Designing a nanobody against EthD

The target is the ethyl tert-butyl ether degradation protein EthD from Kosakonia: MSTSTFTLYVTYYGDPQSRFDRDYYVNSHIPLVIKAFQPYGLLSAAALFPAVEQTGTVAIAECVFRDEEAMKAAFNSPEAPEVTGDVPHFTDLTPSMLRAVAL

The starting binder is a nanobody of 119 residues: QVQLQESGGGLVQAGGSLRLSCAASGSISNIIEEGWYRQAPGKLRELVAAINNNGITEYADSVKGRFTISRDNAKNTVYLQMNSLKAEDTAVYYCNALTRRGARFELYWGQGTQVTVSS

Here is the predicted structure of the unmutated complex.
């Protein structure tokens, strides 16, 4: 029985006036996510930013987990509140979650 | 891509010492942190020790003063020197490496090596 990895995209919707500290996100928040979730099966994380400044998605995190159950365990873990509590350090925007499905 | 190979596990008496090795190969220039984790049956995988590419180390409280992590850059190998071993240290020990390419972070794990501490 084979299992596929589970890819989650965390997105932030805003505009050019929205506060989003990219350096903090990449250098502090993503490492915090990795430390918190690697015991639960996080395999990789990447931050992506729009190439053009405009209203819409201002930041994306691509988080790859071993499987869907690993992602659920990570977000239900005792470590998860530290991750979500860190969001105000880099933005006032609310993250949205998007699951990726291969065709 | 990084491949990790642990060695040095085995059976040892309580109070004894053991040195684990983790040899890295592949795209090793992207590694920013390496470490050792352990997992006993029925328990979660836990941090034992980590070392970053600036030589800064971190240790779990349960091993401070007894275990030492070090790196030999010429051999691309990370070591865990385990002294004053206790029954509670019995576990499978995994090395890992964290790589960074710009804003992309990836974790790699070895296959694990068994450490058994007998009384």
């Amino acid at each position: 029985m084979s299992t596929s990895t589970f890819t989650l995209y965390v997105t932030y919707y805003g505009d050019p006036q929205s506060r989003f500290d990219r350096d903090y996100y990449v250098n502090s928040h993503i490492p915090l996510v990795i430390k918190a979730f690697q015991p639960y099966g996080l395999l990789s994380a990447a931050a992506l930013f729009p190439a053009v400044e405009q209203t819409g998605t201002v930041a994306i995190a691509e988080c790859v987990f071993r499987d869907e159950e690993a992602m659920k365990a990570a977000f239900n873990s005792p470590e998860a509140p530290e991750v979500t509590g860190d969001v105000p350090h880099f933005t006032d925007l609310t993250p949205s979650m998007l699951r990726a499905v291969a065709l | 891509q990084v491949q990790l190979q642990e060695s040095g596990g085995g059976l040892v008496q309580a109070g004894g010492s053991l040195r684990l090795s983790c040899a890295a190969s592949g795209s090793i220039s992207n590694i920013i942190e390496e470490g050792w984790y352990r997992q006993a049956p029925g328990k979660l995988r836990e941090l034992v020790a980590a070392i970053n590419n600036n030589g800064i180390t971190e240790y779990a409280d349960s091993v401070k003063g007894r275990f030492t992590i070090s790196r030999d850059n010429a051999k691309n190998t990370v070591y865990l020197q385990m002294n004053s071993l206790k029954a509670e240290d019995t576990a499978v020990y995994y090395c890992n490496a964290l790589t960074r390419r710009g804003a992309r972070f990836e974790l790699y794990w070895g296959q694990g090596t068994q450490v058994t501490v007998s009384s």

The site has a helical part, with target V26, N27, I30, P31, I34, K35 and Q38, and a strand part, with target L43 to A47 and E62. The binder's CDR3 lies along this strand, where binder A103, F105 and L107 form backbone hydrogen bonds with target A47, A45 and L43, respectively. Their side chains meet the helical part, while the intervening binder R104 and E106 rest on the strand.

Numbering is sequential along each chain rather than by an antibody scheme. Substitutions are always in the binder, and each trial modifies the best design so far, called the reference. All structures and effects on binding are computed, not measured.

Trial 1 makes E58W, G102K and F105Y, and the binder is predicted to be far looser than the starting reference. Tryptophan cannot keep the salt bridge from E58 to target K35, lysine adds bulk and charge beside target V26, and tyrosine adds a hydroxyl to the ring lying on target I30, P31 and I34. The variant has no reliable pose, so the blame cannot be divided.

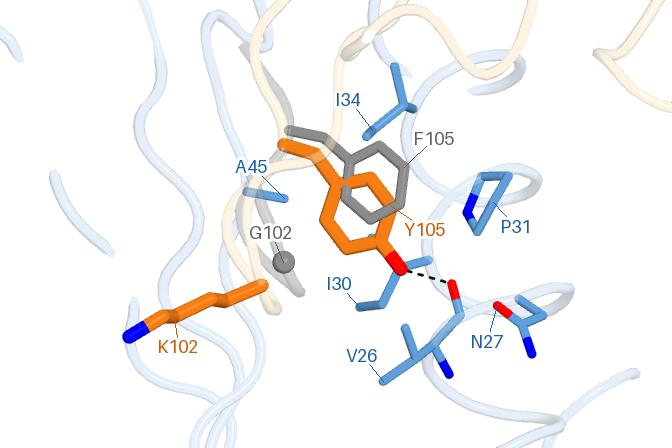
F105Y and G102K near target V26, I30, P31 and I34, with old side chains gray, new ones orange and target residues blue. These views use one predicted model apiece and draw its polar contacts as dashes; the description keeps to bonds found in a majority of the models.

In trial 2, grafting L98K and F105T onto the reference greatly loosens its predicted grip. Both original side chains lie against target I34. The new contacts are uncertain, but a charged lysine and a small polar threonine are presumably poor covers for that nonpolar surface.

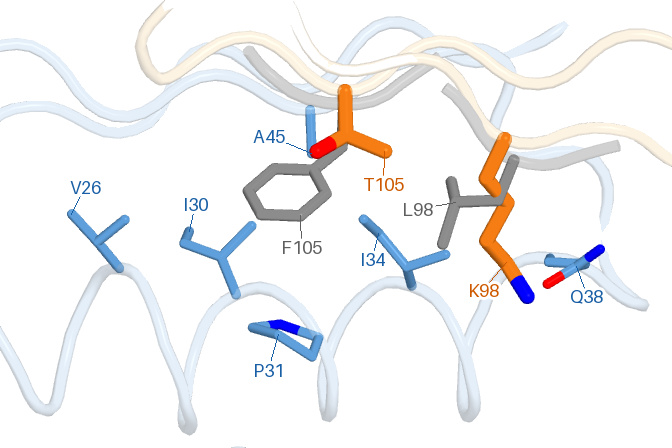
F105T and L98K near target I30, P31, I34 and Q38.

In trial 3, the variant with R100S, R104G and F105L is modelled to bind much less tightly. In the reference, R100 hydrogen-bonds to target N27, and R104 lies on target A46 while pairing with target E62. Serine has less reach, glycine cannot form the salt bridge, and leucine offers less surface than a ring. Any of these could contribute, and no dependable pose emerges.

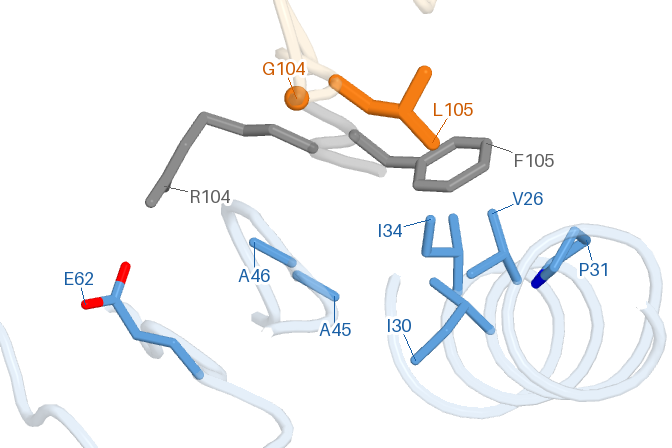
F105L and R104G, overlaid on the reference pose, near target I30, I34, A46 and E62.

With R100W, A103T and F105I introduced in trial 4, predicted affinity falls steeply. A103 and F105 both pair with the target strand through their backbones. Beta-branched residues generally suit strands, so the trouble may lie in side-chain fit or in losing the arginine's bond to target N27. The variant's placement is too uncertain to tell.

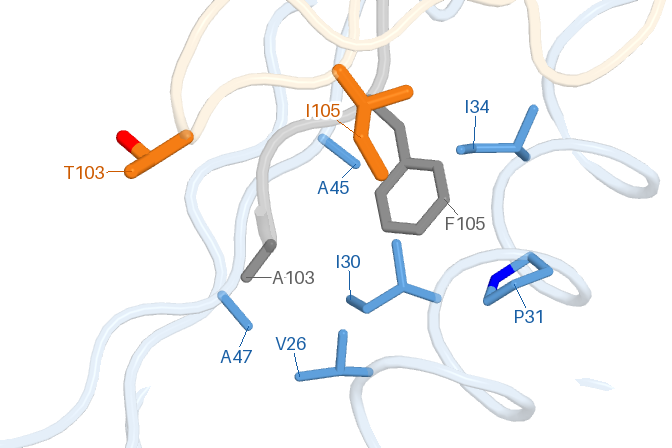
F105I and A103T, overlaid on the reference pose, near target V26, I30, I34 and A47.

Trial 5 combines N96D, L98M and E106M, for a large predicted loss in affinity. In the reference, N96 grazes target Q38, L98 meets target I34, and E106 rests on target S44. Methionine keeps position 98 nonpolar, and without a trustworthy new pose these contacts do not explain so large a loss.

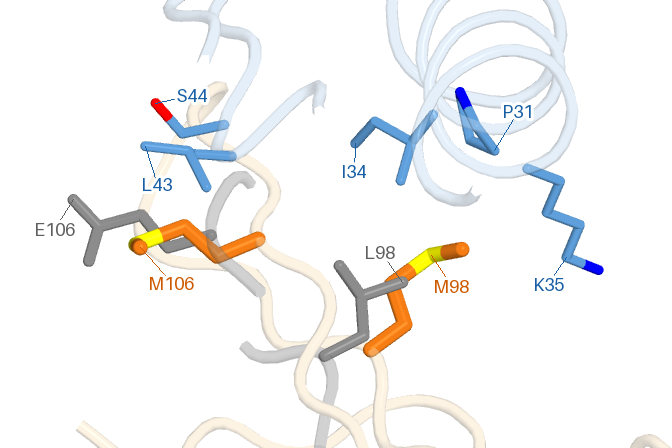
E106M and L98M near target I34, L43 and S44.

Trial 6 makes G102P and R104Y, and the binder is expected to be far looser. Tyrosine gives up the charge that pairs with target E62, and proline restricts the backbone just before the strand pairing begins. Either is a plausible cause, though the new arrangement is unresolved.

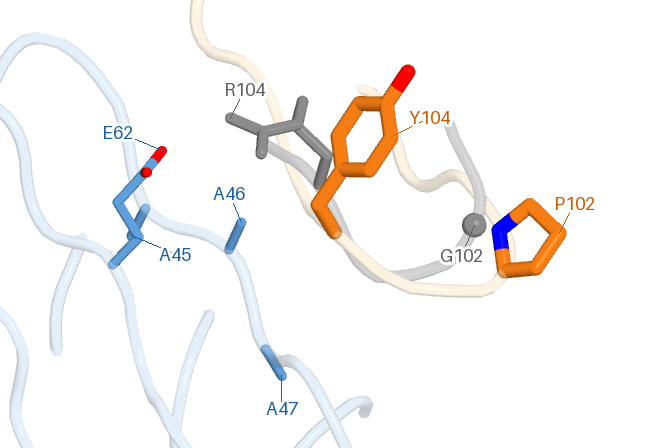
R104Y and G102P near target A46, A47 and E62.

In trial 7, adding A103V and R104V to the reference sharply weakens its predicted grip. No clear pose results. Valine may crowd the place where A103 meets target V26 and A47, and at 104 it again removes the salt bridge to target E62.

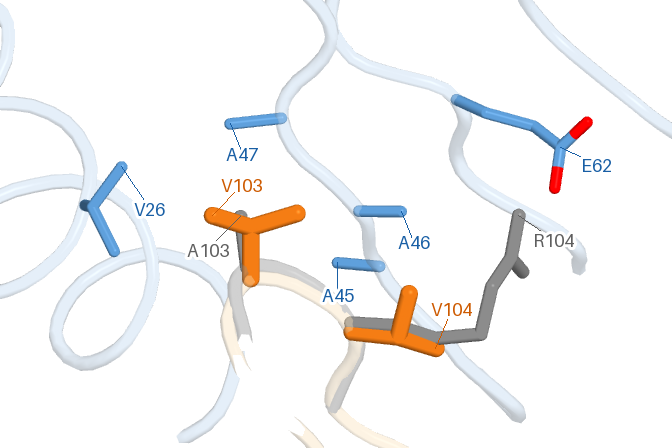
A103V and R104V near target V26, A46, A47 and E62.

In trial 8, the variant with I56S and F105Y is predicted to bind more tightly, and it becomes the reference. Position 56, in CDR2, has no lasting target contact before or after. Y105 keeps the packing against target I30, P31 and I34 and the backbone bond to target A45, and it adds a hydrogen bond to the backbone of target V26. That bond is the likely source of the gain, although I56S is not tested separately. The loss in trial 1, which also contains F105Y, now points toward E58W or G102K.

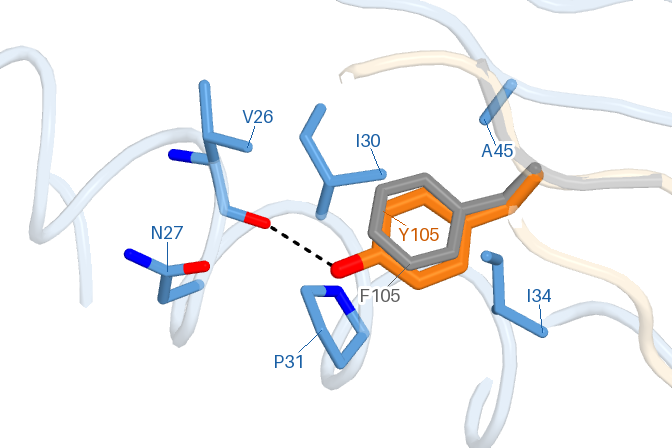
F105Y near target V26, I30, P31, I34 and A45.

With Y105I and E106T introduced in trial 9, computed affinity drops far below the new reference. Isoleucine has neither the ring that covers the target helix nor the hydroxyl that reaches target V26, while threonine shortens the side chain on target S44. The variant cannot be placed reliably.

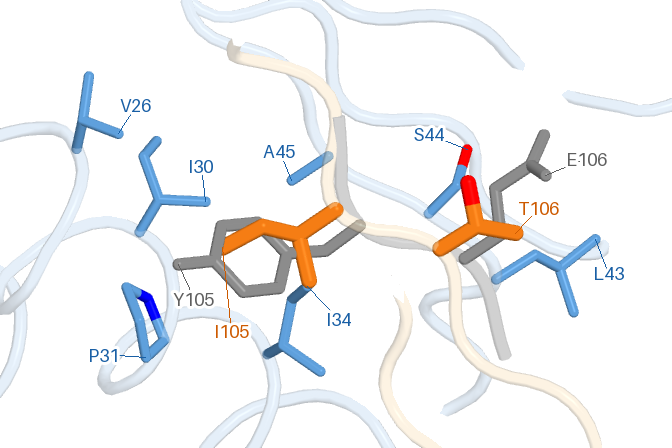
Y105I and E106T near target V26, I30, I34 and S44.

Trial 10 pairs Y105D with L107F, for a large predicted loss. Aspartate brings a charge to a nonpolar patch, and phenylalanine enlarges a side chain that fits against target I34 and Q38. Both may be costly, but there is no firm pose to check.

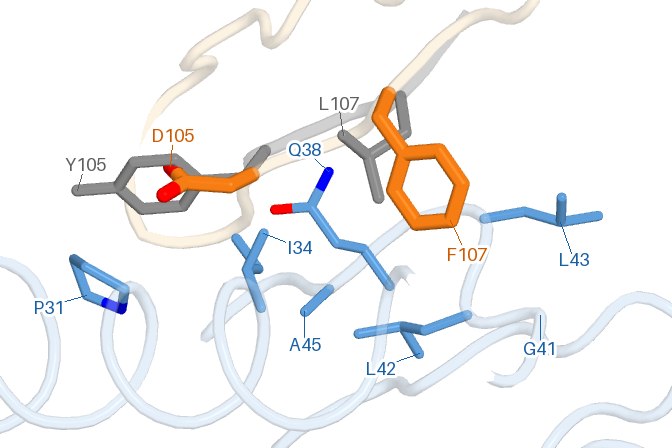
L107F and Y105D, overlaid on the reference pose, near target P31, I34, Q38 and L43.

Trial 11 makes R100K, Y105H and E106R, and the binder is predicted to be much looser. Histidine is smaller and more polar than tyrosine and may not reach target V26. Lysine also alters the donor to target N27, and arginine reverses the charge beside target S44. With the pose uncertain, the cause stays open.

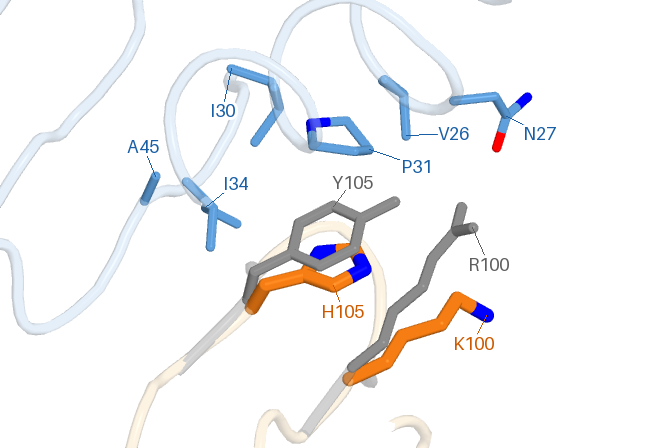
Y105H and R100K, overlaid on the reference pose, near target V26, N27, I30 and P31.

In trial 12, grafting on E33Q, Y105Q and L107W greatly loosens the modelled grip. E33, in CDR1, has no persistent target contact, so suspicion falls on the residues meeting target I34. Glutamine lacks tyrosine's flat face, and tryptophan may be too large for leucine's place. No convincing pose remains.

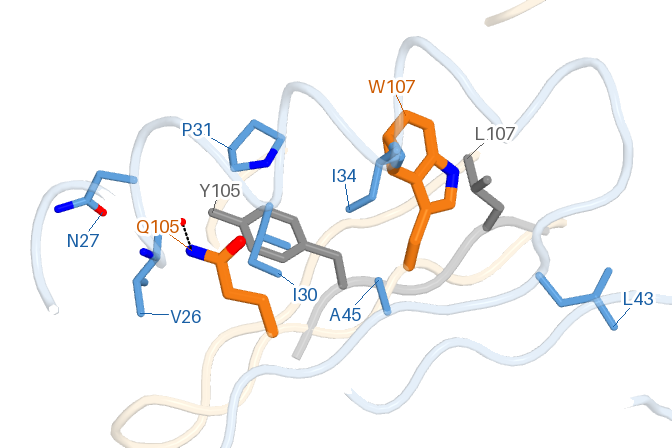
Y105Q and L107W near target V26, I30, I34 and L43.

In trial 13, the variant with L98F, G102N and E106Q is expected to bind far less tightly. It has no settled pose despite keeping Y105, so the tyrosine alone is not enough. A ring at 98 may fit poorly against target I34, or the loop may need glycine's flexibility at 102.

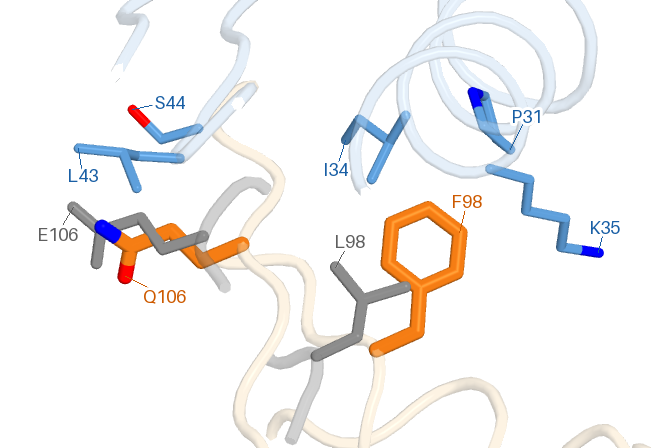
L98F and E106Q near target P31, I34 and S44.

With N30L, E33K and E106T introduced in trial 14, predicted affinity rises, and all three pass into the reference. Binder positions 30 and 33 make no stable target contact in either form, and T106 rests on target S44 as glutamate does, so the contacts do not explain the gain. A more positive binder may suit this acidic target, or the loops may be better supported. Since E106T is tolerated here, Y105I is the likelier cause of the loss in trial 9.

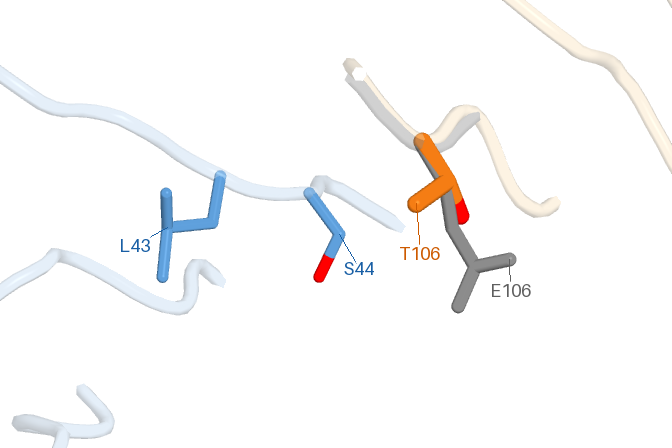
E106T near target L43 and S44.

Trial 15 combines N96R, L98G and L107F, for a large computed loss against this reference. Both leucines touch target I34, and one now loses its side chain while the other grows. Arginine also adds bulk near target Q38. The packing on the helix is probably disrupted, though the new contacts cannot be established.

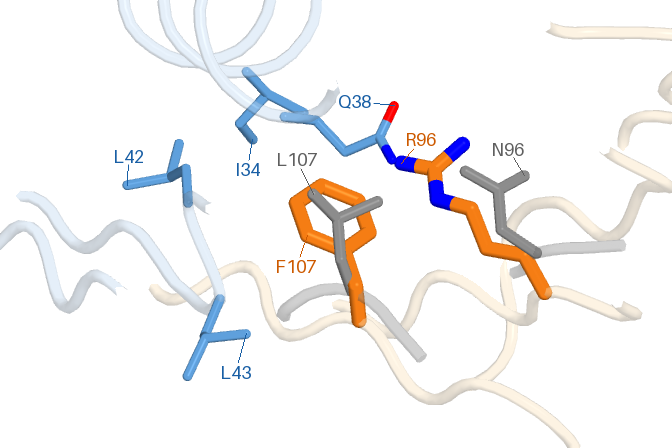
L107F and N96R near target I34, Q38 and L43.

Trial 16 makes N96E and L107Y, and the binder is predicted to be far looser. Here the new contacts can be read. E96 hydrogen-bonds to target Q38, which N96 only brushes. Y107 keeps leucine's contacts with target I34, Q38 and L43 and adds a hydrogen bond to the backbone of target I34. These contacts do not account for the loss. Stripping water from polar groups or accommodating the ring may cost more than the new bonds return.

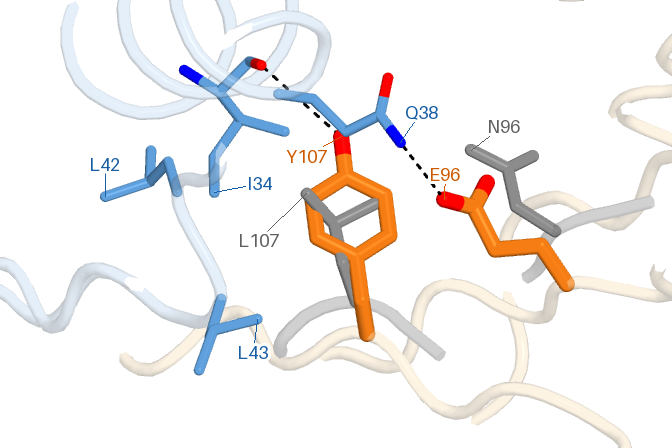
L107Y and N96E near target I34, Q38 and L43.

In trial 17, adding G102Y, R104Y and Y105L severely weakens the predicted grip. The new side chains can supply neither the salt bridge from 104 to target E62 nor the hydrogen bond from 105 to target V26. Aromatic rings at the neighbouring positions apparently do not compensate, and the pose is undetermined.

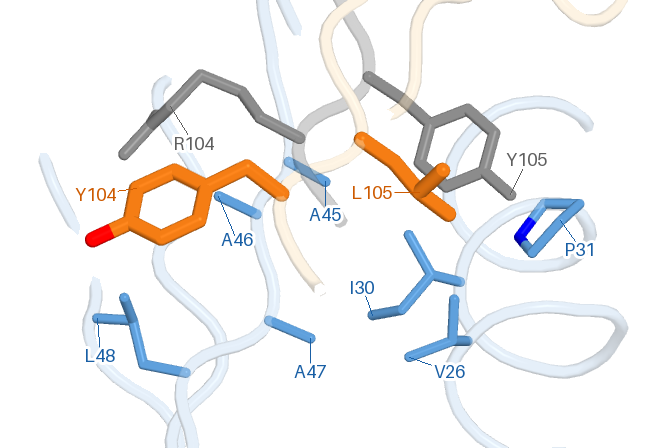
Y105L and R104Y near target V26, I30, P31 and A46.

In trial 18, the variant with L98F, A103G and Y105F is modelled to bind much less tightly. It loses the methyl group that meets target V26 and A47 and the hydroxyl that bonds to target V26. The starting design holds a pose with F105 whereas this variant does not, which suggests that L98F or A103G contributes.

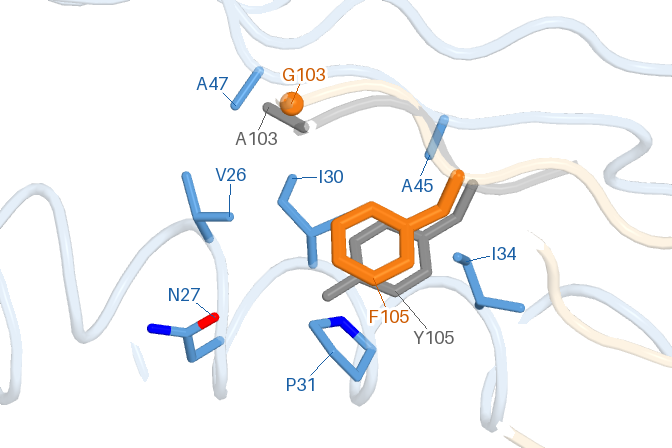
Y105F and A103G near target V26, I30, I34 and A47.

The best design overall comes from trial 14 and carries N30L, E33K, I56S, F105Y and E106T: QVQLQESGGGLVQAGGSLRLSCAASGSISLIIKEGWYRQAPGKLRELVAAINNNGSTEYADSVKGRFTISRDNAKNTVYLQMNSLKAEDTAVYYCNALTRRGARYTLYWGQGTQVTVSS

It is predicted to bind far better than the start, with moderate confidence in its interface. In the binder's framework, Y37 still contacts target Q38, and L44 now lies against target Y40. The starting salt bridge from binder E58 to target K35 is no longer seen.

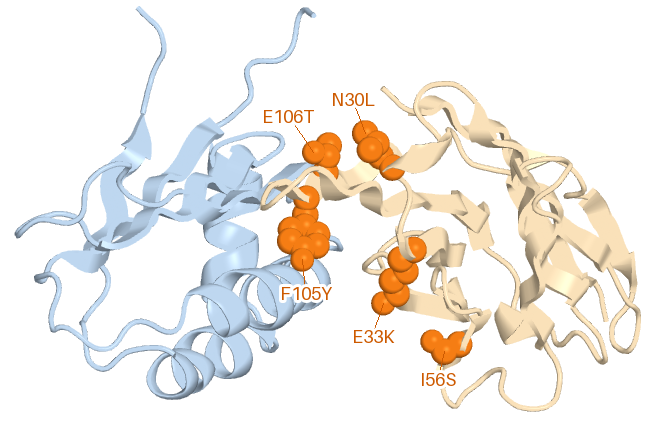
The final complex, with the target pale blue, the binder pale orange and side chains that differ from the start as orange spheres.

The predictions favor a CDR3 that pairs with the target strand through binder positions 103, 105 and 107 while covering the helix with closely fitted side chains. That means alanine at 103, leucines at 98 and 107 against target I34, and tyrosine at 105, whose ring covers nonpolar surface while its hydroxyl reaches the target backbone. Around this core they favor arginine at 100 for target N27, arginine at 104 for target E62 and tyrosine at 37 for target Q38, and they accept threonine at 106.

Because the substitutions come in groups, the warnings are inferences. The predictions disfavor variants with nonaromatic residues or histidine at 105, aromatic residues at 107, an uncharged residue at 104, or replacements for N96, L98, R100, G102 or A103. An added hydrogen bond appears most useful when it preserves the shape of a side chain that already fits.